# Mutations in a minibinder against a GAF domain-containing protein

The target was a GAF domain-containing protein from Alphaproteobacteria.

Target sequence: MSVGLAPRPANEEQRVKAVVKTGLIDAPNPELFQVYCDLAKDITGYGNATFSLYDGEMKCEMALTDGGHPDPNRKVGDKVPRTEHNICAYVLLDPEPLIMADVTKHPIWKNHPNASPSGYAGFPVINKDNFALGTLCMFNLEEPKELSEHQIELVKKIASNIAHLLDIQIQQKEMTSQKILEALIQFRRVNENLLIEDFQSFVSLSADLKIDLDNAKRLIDARLCDFDDKGAVIVSSKGVELQRSMKIETKPMRKIKMSGDDASALIDQMFNELE

Starting binder: MTKEEELKEAFYNIISKLYDYGQAFFNENGIEYNDDELERIVLQLFISSLDKFAKYFDEKIEEIKEEE

The predicted pose of the binder on its target:
Amino acid sequence: MSVGLAPRPANEEQRVKAVVKTGLIDAPNPELFQVYCDLAKDITGYGNATFSLYDGEMKCEMALTDGGHPDPNRKVGDKVPRTEHNICAYVLLDPEPLIMADVTKHPIWKNHPNASPSGYAGFPVINKDNFALGTLCMFNLEEPKELSEHQIELVKKIASNIAHLLDIQIQQKEMTSQKILEALIQFRRVNENLLIEDFQSFVSLSADLKIDLDNAKRLIDARLCDFDDKGAVIVSSKGVELQRSMKIETKPMRKIKMSGDDASALIDQMFNELE
Amino acid sequence: MTKEEELKEAFYNIISKLYDYGQAFFNENGIEYNDDELERIVLQLFISSLDKFAKYFDEKIEEIKEEE
Repeated sequence: MSVGLAPRPANEEQRVKAVVKTGLIDAPNPELFQVYCDLAKDITGYGNATFSLYDGEMKCEMALTDGGHPDPNRKVGDKVPRTEHNICAYVLLDPEPLIMADVTKHPIWKNHPNASPSGYAGFPVINKDNFALGTLCMFNLEEPKELSEHQIELVKKIASNIAHLLDIQIQQKEMTSQKILEALIQFRRVNENLLIEDFQSFVSLSADLKIDLDNAKRLIDARLCDFDDKGAVIVSSKGVELQRSMKIETKPMRKIKMSGDDASALIDQMFNELE
Repeated sequence: MTKEEELKEAFYNIISKLYDYGQAFFNENGIEYNDDELERIVLQLFISSLDKFAKYFDEKIEEIKEEE
């Protein structure tokens, strides 16, 4: 049966950009969110709690509790269209939750083709910029169930905590990205002939990585590197000043040893996705 | 959108993917980590891969310099 699309929020274009920034749509991390789903289920007594993010086309499942979902095969990573029959998609339209002790008693949703005497509660997950990134939705199949004002307030706080966690993760990614980009810009401003591979060599000197003399020529010409008494390439005093202003730490961590093959495979996959 | 904004967005997307890979690496190996440790693995992955992205970054930077 052909169904229409759910309406979109007025800020949909910017909202979708914020969702994409989470990086979670194609790489869910259910370990981060499972506790919130578990708490929402326990607080309400509902049969299921599900946290989902919504890109422009799809509702994307991030975490959910076992059992009690209308779709018994629903799992993390599943994506479903944002159709007019997707009740959760409508939760994005209003900062207030959609609470139905009994779906068959709701003036609109009683007409849903799969309406049943079930409890439903959907809570928008709204970030610091007022974009509804997703929903924390709960289902109580074939058992109508009221929620108290206290239960609703607690689940609103859970949804707010999910939003805060997403904001922190995006902020961390933004700060790292900005730090590296500013370092590259600072580096290139020292001398217009410097290339990105010179930046790689320059940061490698501070990270105990070996550098060929052939690869150091532009760094020496820019006075960022020099030779010691033994003819080895070292960072100059000007280079040390630049490294300190760049604020990039690249020392290997003792507790983590990623093999060269593992790192190369990850990077090759990423490179192919960019192309 | 300006060329500078395009570079920032492209760079964020690369860094965000490296965060995803770094987190997956830690999780698959059962390694607990903090924010600084995650940033350090992201930087290590970025630096080790820079020769593979050199053309991409050089083109984006030249697009910014041509913007006047």

All structures and effects on binding described here were computed, not measured.

1. Swapping in S49E was predicted to make the starting design a much stronger binder, and the mutant became the running best. Ser49, in the binder's second helix, had touched only target Ile267. Glu49 kept that contact and also reached target Ser264, forming a hydrogen bond. A longer side chain probably spanned the gap to this target helix better than serine did, although contacts also shifted elsewhere.

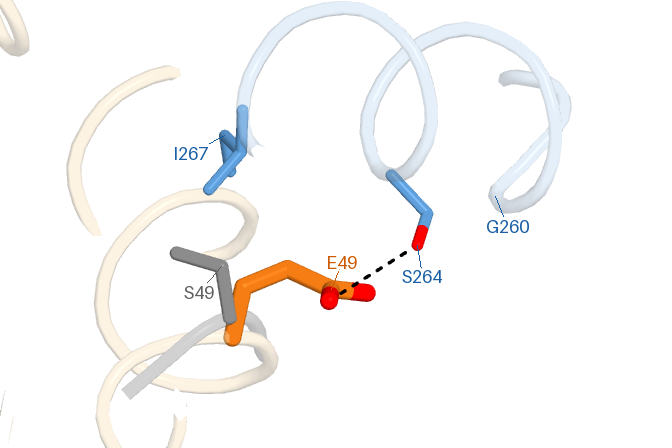
S49E beside target Ser264 and Ile267, with the old side chain in gray, the new one in orange and target residues in blue. The close-ups each come from a single predicted structure, whose polar contacts are dashed; some don't hold up in repeat predictions, and the text doesn't count them.

2. The predicted effect of K8Y, F46W and I61L together was strongly negative, and they were dropped. In the first helix, Tyr8 lay against target Ser177, Gln178 and Leu181, a patch that Lys8 had only grazed. In the second, Trp46 added target Phe199 to the Ile180 contact made by Phe46, while Leu61 lost Ile61's contact with target Ile185. Binder Leu43, Leu45 and Ile47 each lost a contact too. The bulky tryptophan may have disturbed its neighbors, but no mutation was tested alone.

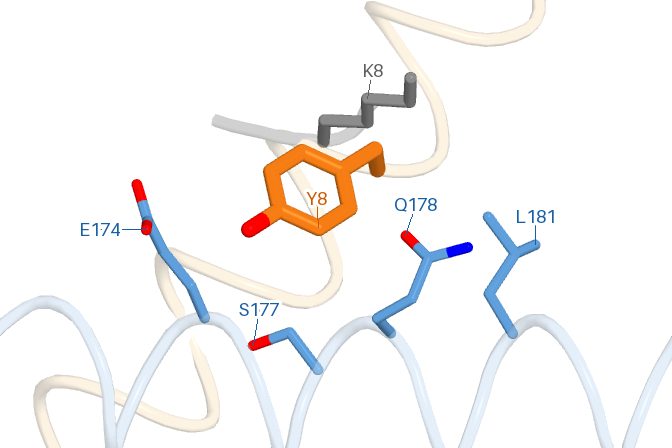
K8Y with target Ser177, Gln178 and Leu181.

3. Against the running best, K52E was computed to be far worse and was discarded. Lys52, in the second helix, had hydrogen-bonded to target Ser264 and formed a salt bridge with target Asp268. Glu52 found no stable partner, and the binder shifted on the target. Reversing the charge probably turned attraction to Asp268 into repulsion.

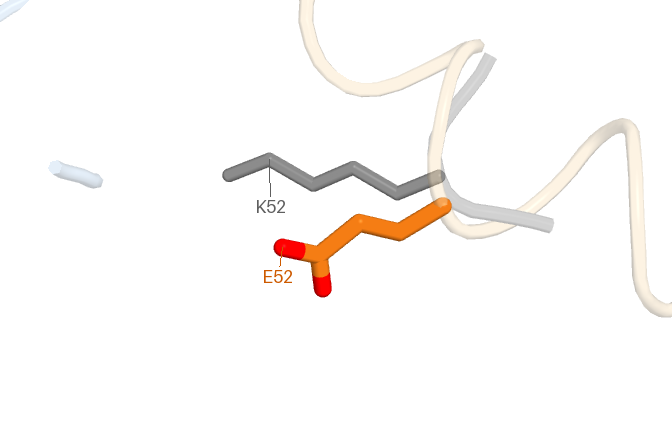
K52E, with the old binder laid onto the new pose and no target residue close enough to be drawn.

4. Under L43F, the modelled interface became neither stronger nor weaker, so leucine stayed. Leu43, in the second helix, had rested against target Thr176, Ile180 and Ile248. Phe43 retained these and added target Lys179. The site apparently had room for a ring, but leucine already supplied the useful nonpolar contact.

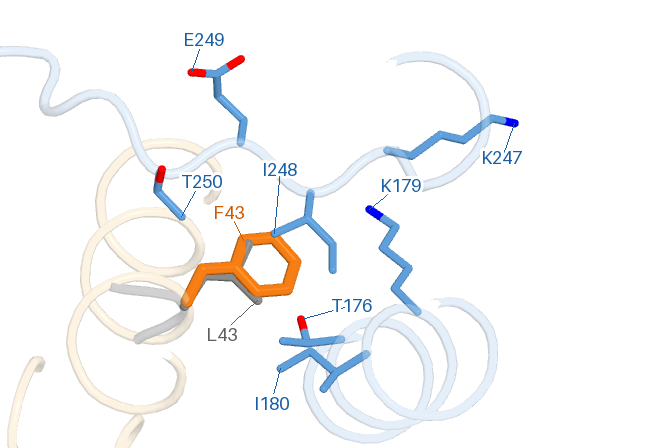
L43F among target Thr176, Lys179, Ile180 and Ile248.

5. Introducing F11I gave a stronger predicted binder, which became the running best. Phe11, in the first helix, had contacted target Ile180, Leu181 and Leu184. Ile11 kept Ile180 and Leu181 but exchanged Leu184 for Ser177. Binder Glu4 also came to rest against target Leu181 and Ile185, and binder Lys8 hydrogen-bonded to target Gln178. The smaller hydrophobic side chain may have let this end of the helix settle more snugly.

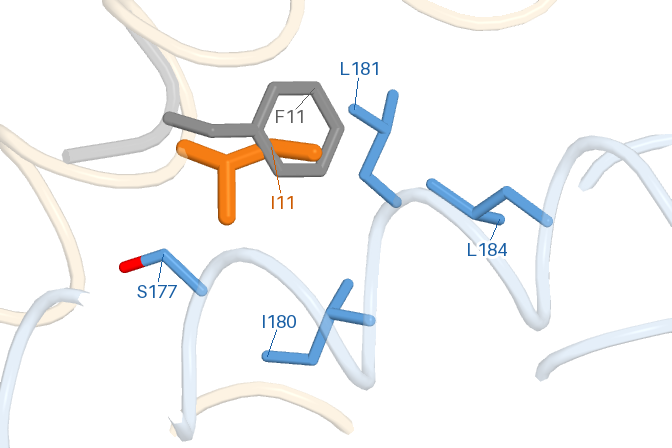
F11I with target Ser177, Ile180, Leu181 and Leu184.

6. The effect of F53L on computed binding was neutral, and it was not kept. Phe53, in the second helix, had spanned target Ile267, Phe271 and Leu274, whereas Leu53 reached only Phe271. Binder Ala54 picked up target Glu197, but the contacts did not clearly explain why the lost hydrophobic coverage cost so little.

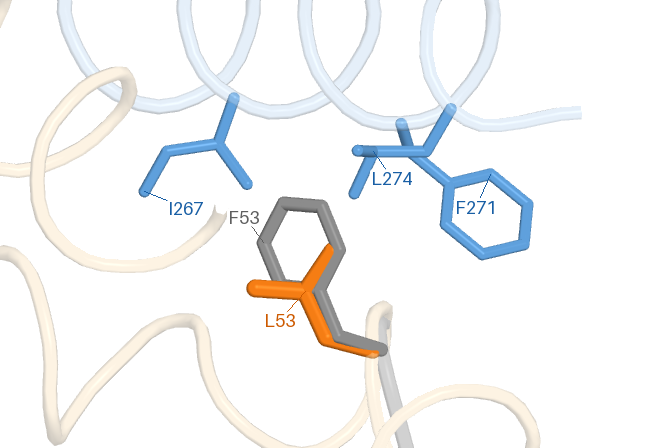
F53L facing target Ile267, Phe271 and Leu274.

7. Compared with the running best, K8Y, D20N and E28K together were predicted to bind better, and these first-helix mutations were all carried forward. Tyr8 gave up Lys8's hydrogen bond to target Gln178 and lay across Ser177, Gln178 and Leu181. Asn20 replaced Asp20's salt bridge to target Lys173 with hydrogen bonds to that lysine and to the backbone of target Thr22 and Gly23. Lys28 brushed target Glu31, where Glu28 had made no lasting contact. The gain could not be assigned to any one mutation, but it suggested that Tyr8 alone had not caused the loss in step 2.

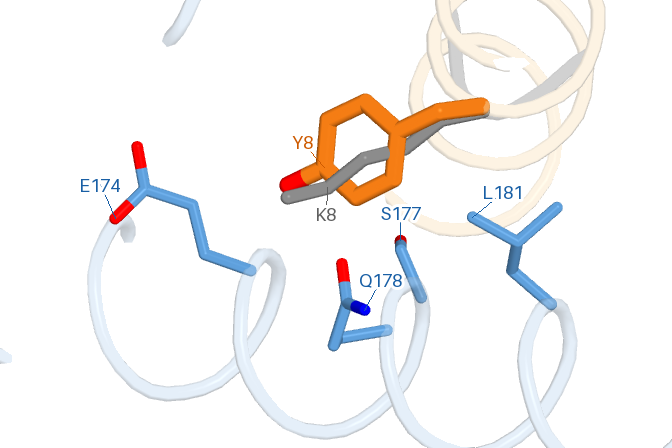
K8Y next to target Ser177, Gln178 and Leu181.

8. With D35H, Y56D and K65E in the second helix, the modelled interface was about as strong as before, and none was retained. His35, like Asp35, touched and hydrogen-bonded to target Gln172. Asp56 lost Tyr56's marginal contact with target Leu274. Glu65 formed a salt bridge with target Arg188, where Lys65 had placed a like charge. That pairing looked favorable, but it may have been worth little so near the binder's end, or been offset by the other mutations.

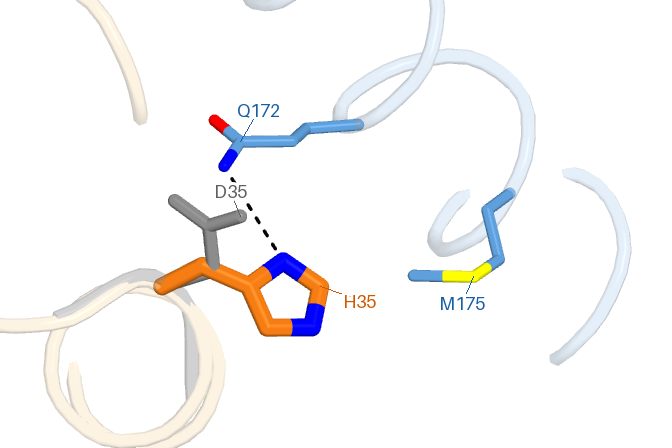
D35H with target Gln172 and Met175.

9. Swapping in L18V left an equally good predicted binder, and the running best was unchanged. Leu18, in the first helix, had sat against target Ile267, while the shorter Val18 only skimmed Ile267 and Met270. Close contact from this position therefore seemed to contribute little.

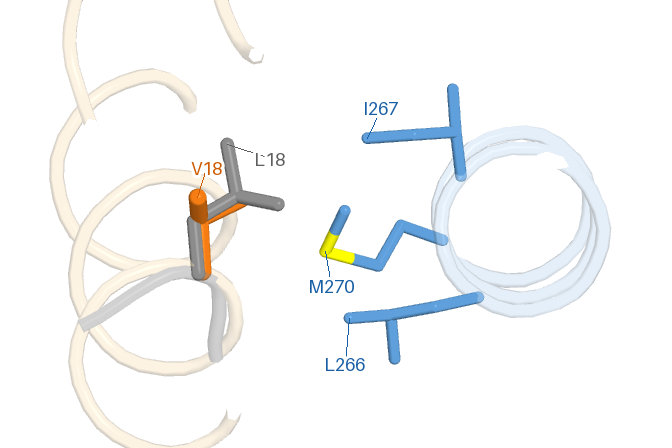
L18V near target Leu266, Ile267 and Met270.

10. The predicted effect of E62Q was neutral, and glutamate stayed. Glu62, late in the second helix, had formed a salt bridge with target Arg188, and the uncharged Gln62 made no persistent contact. The bridge was apparently dispensable, perhaps because binder Asp58 could also pair with that arginine.

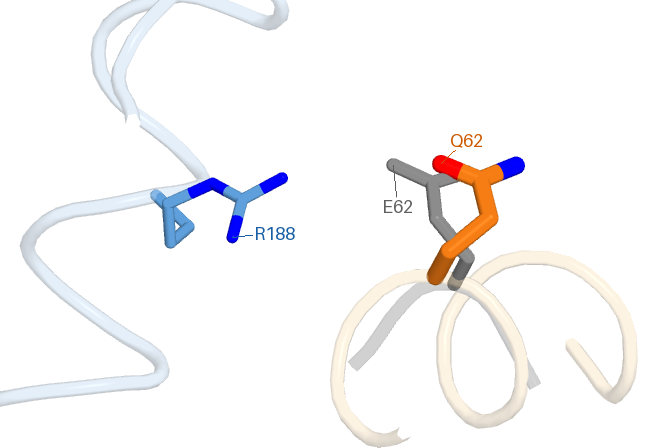
E62Q with target Arg188.

11. Against the running best, D36E came out equivalent in the prediction and was set aside. Asp36, near the start of the second helix, had only just reached target Met253. The extra methylene of Glu36 gave a fuller contact at the same charge, but a small addition against this target loop seemed to matter little.

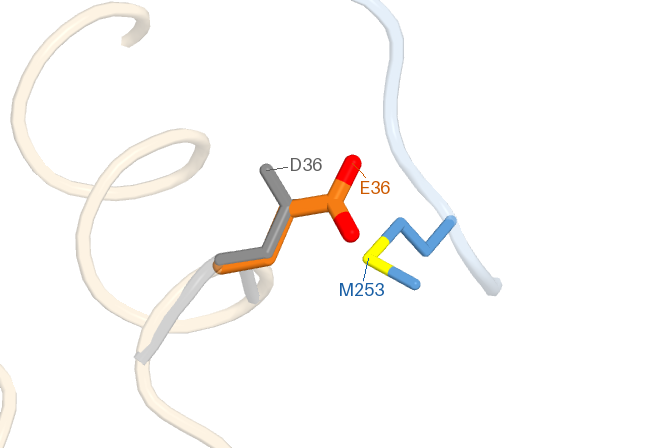
D36E beside target Met253.

12. Under K17V, the computed interface neither strengthened nor weakened, so lysine remained. Lys17, in the first helix, had touched target Met270 and formed a salt bridge with target Glu273. Valine lost the bridge, kept Met270 and added target Leu266. The new hydrophobic contact may have balanced the lost charge pair.

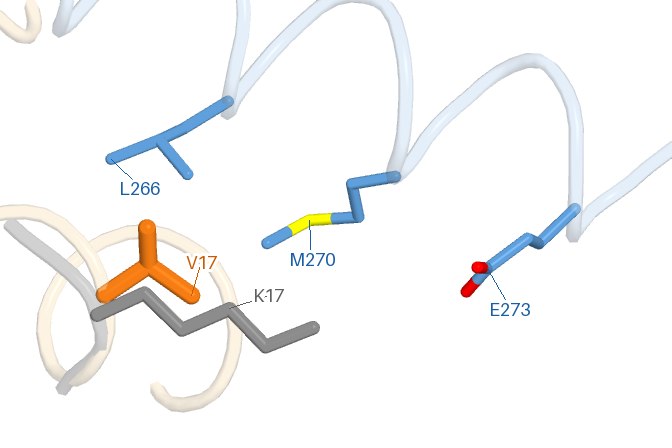
K17V with target Leu266, Met270 and Glu273.

13. Introducing Y12T gave a weaker predicted binder, and it was rejected. Tyr12, in the first helix, had stretched across target Lys21, Lys173, Glu174 and Ser177 and hydrogen-bonded to the Lys21 backbone. Thr12 managed only a hydrogen bond to Ser177, and binder Ser16 lost its bond to target Lys173. Threonine offered a hydroxyl but lacked the ring's reach and surface, which probably accounted for the loss.

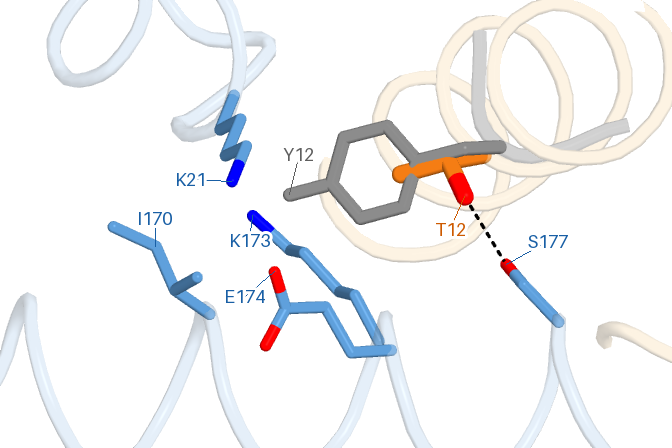
Y12T among target Lys21, Lys173, Glu174 and Ser177.

14. The effect of N20L on modelled binding was neutral, and asparagine was kept. Leu20 gave up Asn20's hydrogen bonds to target Thr22, Gly23 and Lys173 and instead leaned on target Gly23 and Leu24. Polar and nonpolar contacts seemed to serve about equally here, so those hydrogen bonds were not essential to the gain in step 7.

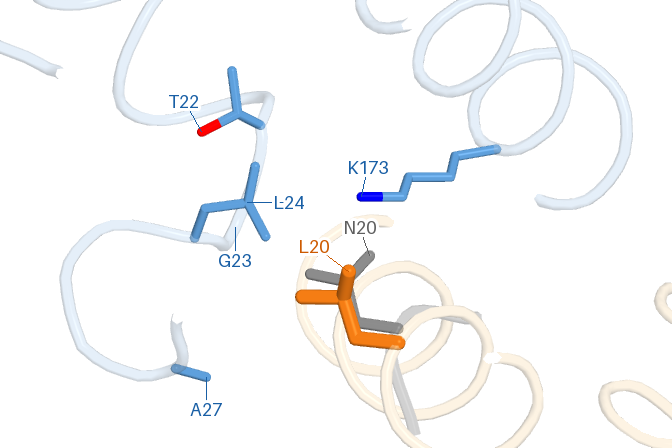
N20L with target Thr22, Gly23, Leu24 and Lys173.

15. S16Q was predicted to match the running best and was not adopted. Ser16, in the first helix, had both touched and hydrogen-bonded to target Lys173, whereas Gln16 only touched it. That bond appeared to be minor, which suggested that its loss had not been the main problem in step 13.

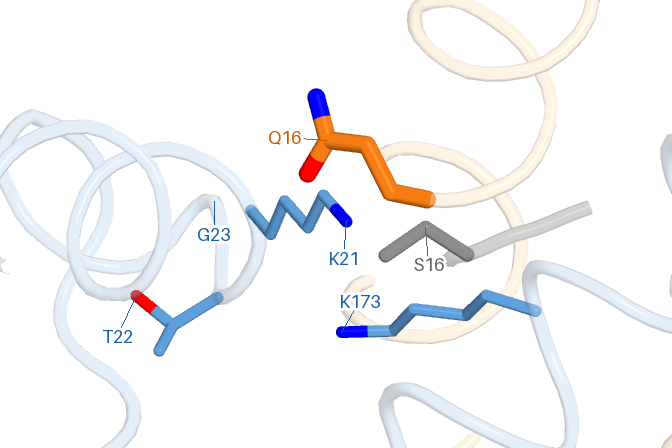
S16Q alongside target Lys173.

16. With A10Y, K28H and I61Q, the computed interface held about the same strength, and the set was left out. Tyr10 made a firm contact with target Leu274, which Ala10 had only grazed. His28 hydrogen-bonded through its backbone to target Glu31, which Lys28 had brushed. Gln61 kept Ile61's contact with target Arg188 and added a backbone hydrogen bond to target Leu184. Binder Asp58, however, lost its salt bridge to Arg188, so gains and losses may have cancelled.

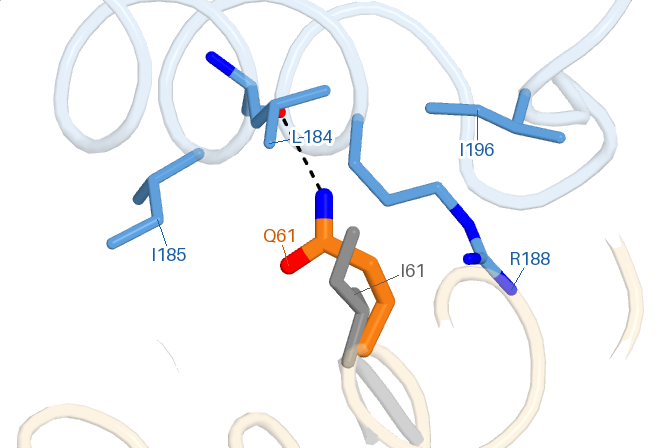
I61Q with target Leu184 and Arg188.

17. Swapping in E49M left the binder equally good by prediction, and glutamate stayed. In the running best, Glu49 contacted target Ile267 but no longer showed its hydrogen bond to Ser264. Met49 kept Ile267 and added target Met270. Since an uncharged side chain did as well, the gain in step 1 more likely came from length than from charge or that bond.

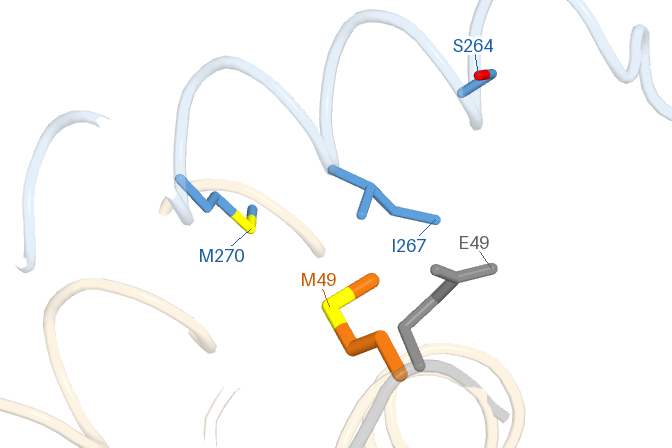
E49M with target Ser264, Ile267 and Met270.

The best design overall came from step 7 and carried K8Y, F11I, D20N, E28K and S49E. It was predicted to bind far better than the start, with a confidently modelled interface.

Final binder: MTKEEELYEAIYNIISKLYNYGQAFFNKNGIEYNDDELERIVLQLFISELDKFAKYFDEKIEEIKEEE

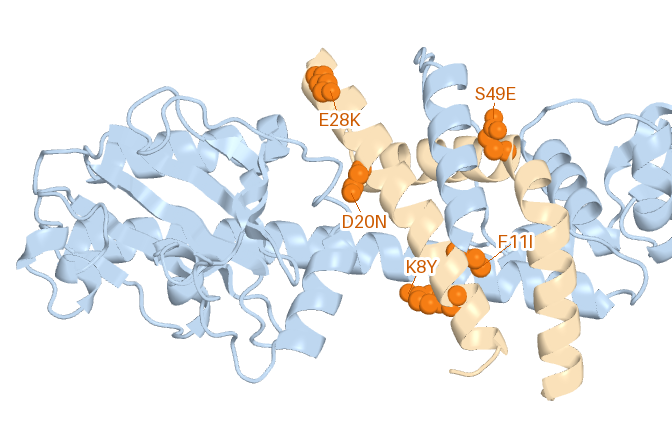
The final complex, with the target in pale blue, the binder in pale orange and the side chains that differ from the start as orange spheres.

The predictions favored a binder that gripped two target helices in particular. Along the stretch from target Lys173 to Leu181, they preferred a large aromatic at binder position 12, reaching across to target Lys21, and the compact isoleucine over phenylalanine at position 11. Against target Ser264, Ile267 and Asp268, they favored a long side chain at binder position 49, either glutamate or methionine, and a positive charge at position 52. Binder Leu43, Phe46, Ile47 and Leu50 covered the nonpolar surface around target Ile180, Ile196 and Phe199, although only position 43 among them was varied alone. Binder Tyr8, Asn20 and Lys28 were supported only as a group.

Binder positions 16, 17, 18, 20, 36, 43, 53 and 62 each accepted a substitution with little predicted change, and extra contacts there brought no clear benefit. The predictions argued against a negative charge at binder position 52, shrinking Tyr12, and the combination of K8Y, F46W and I61L.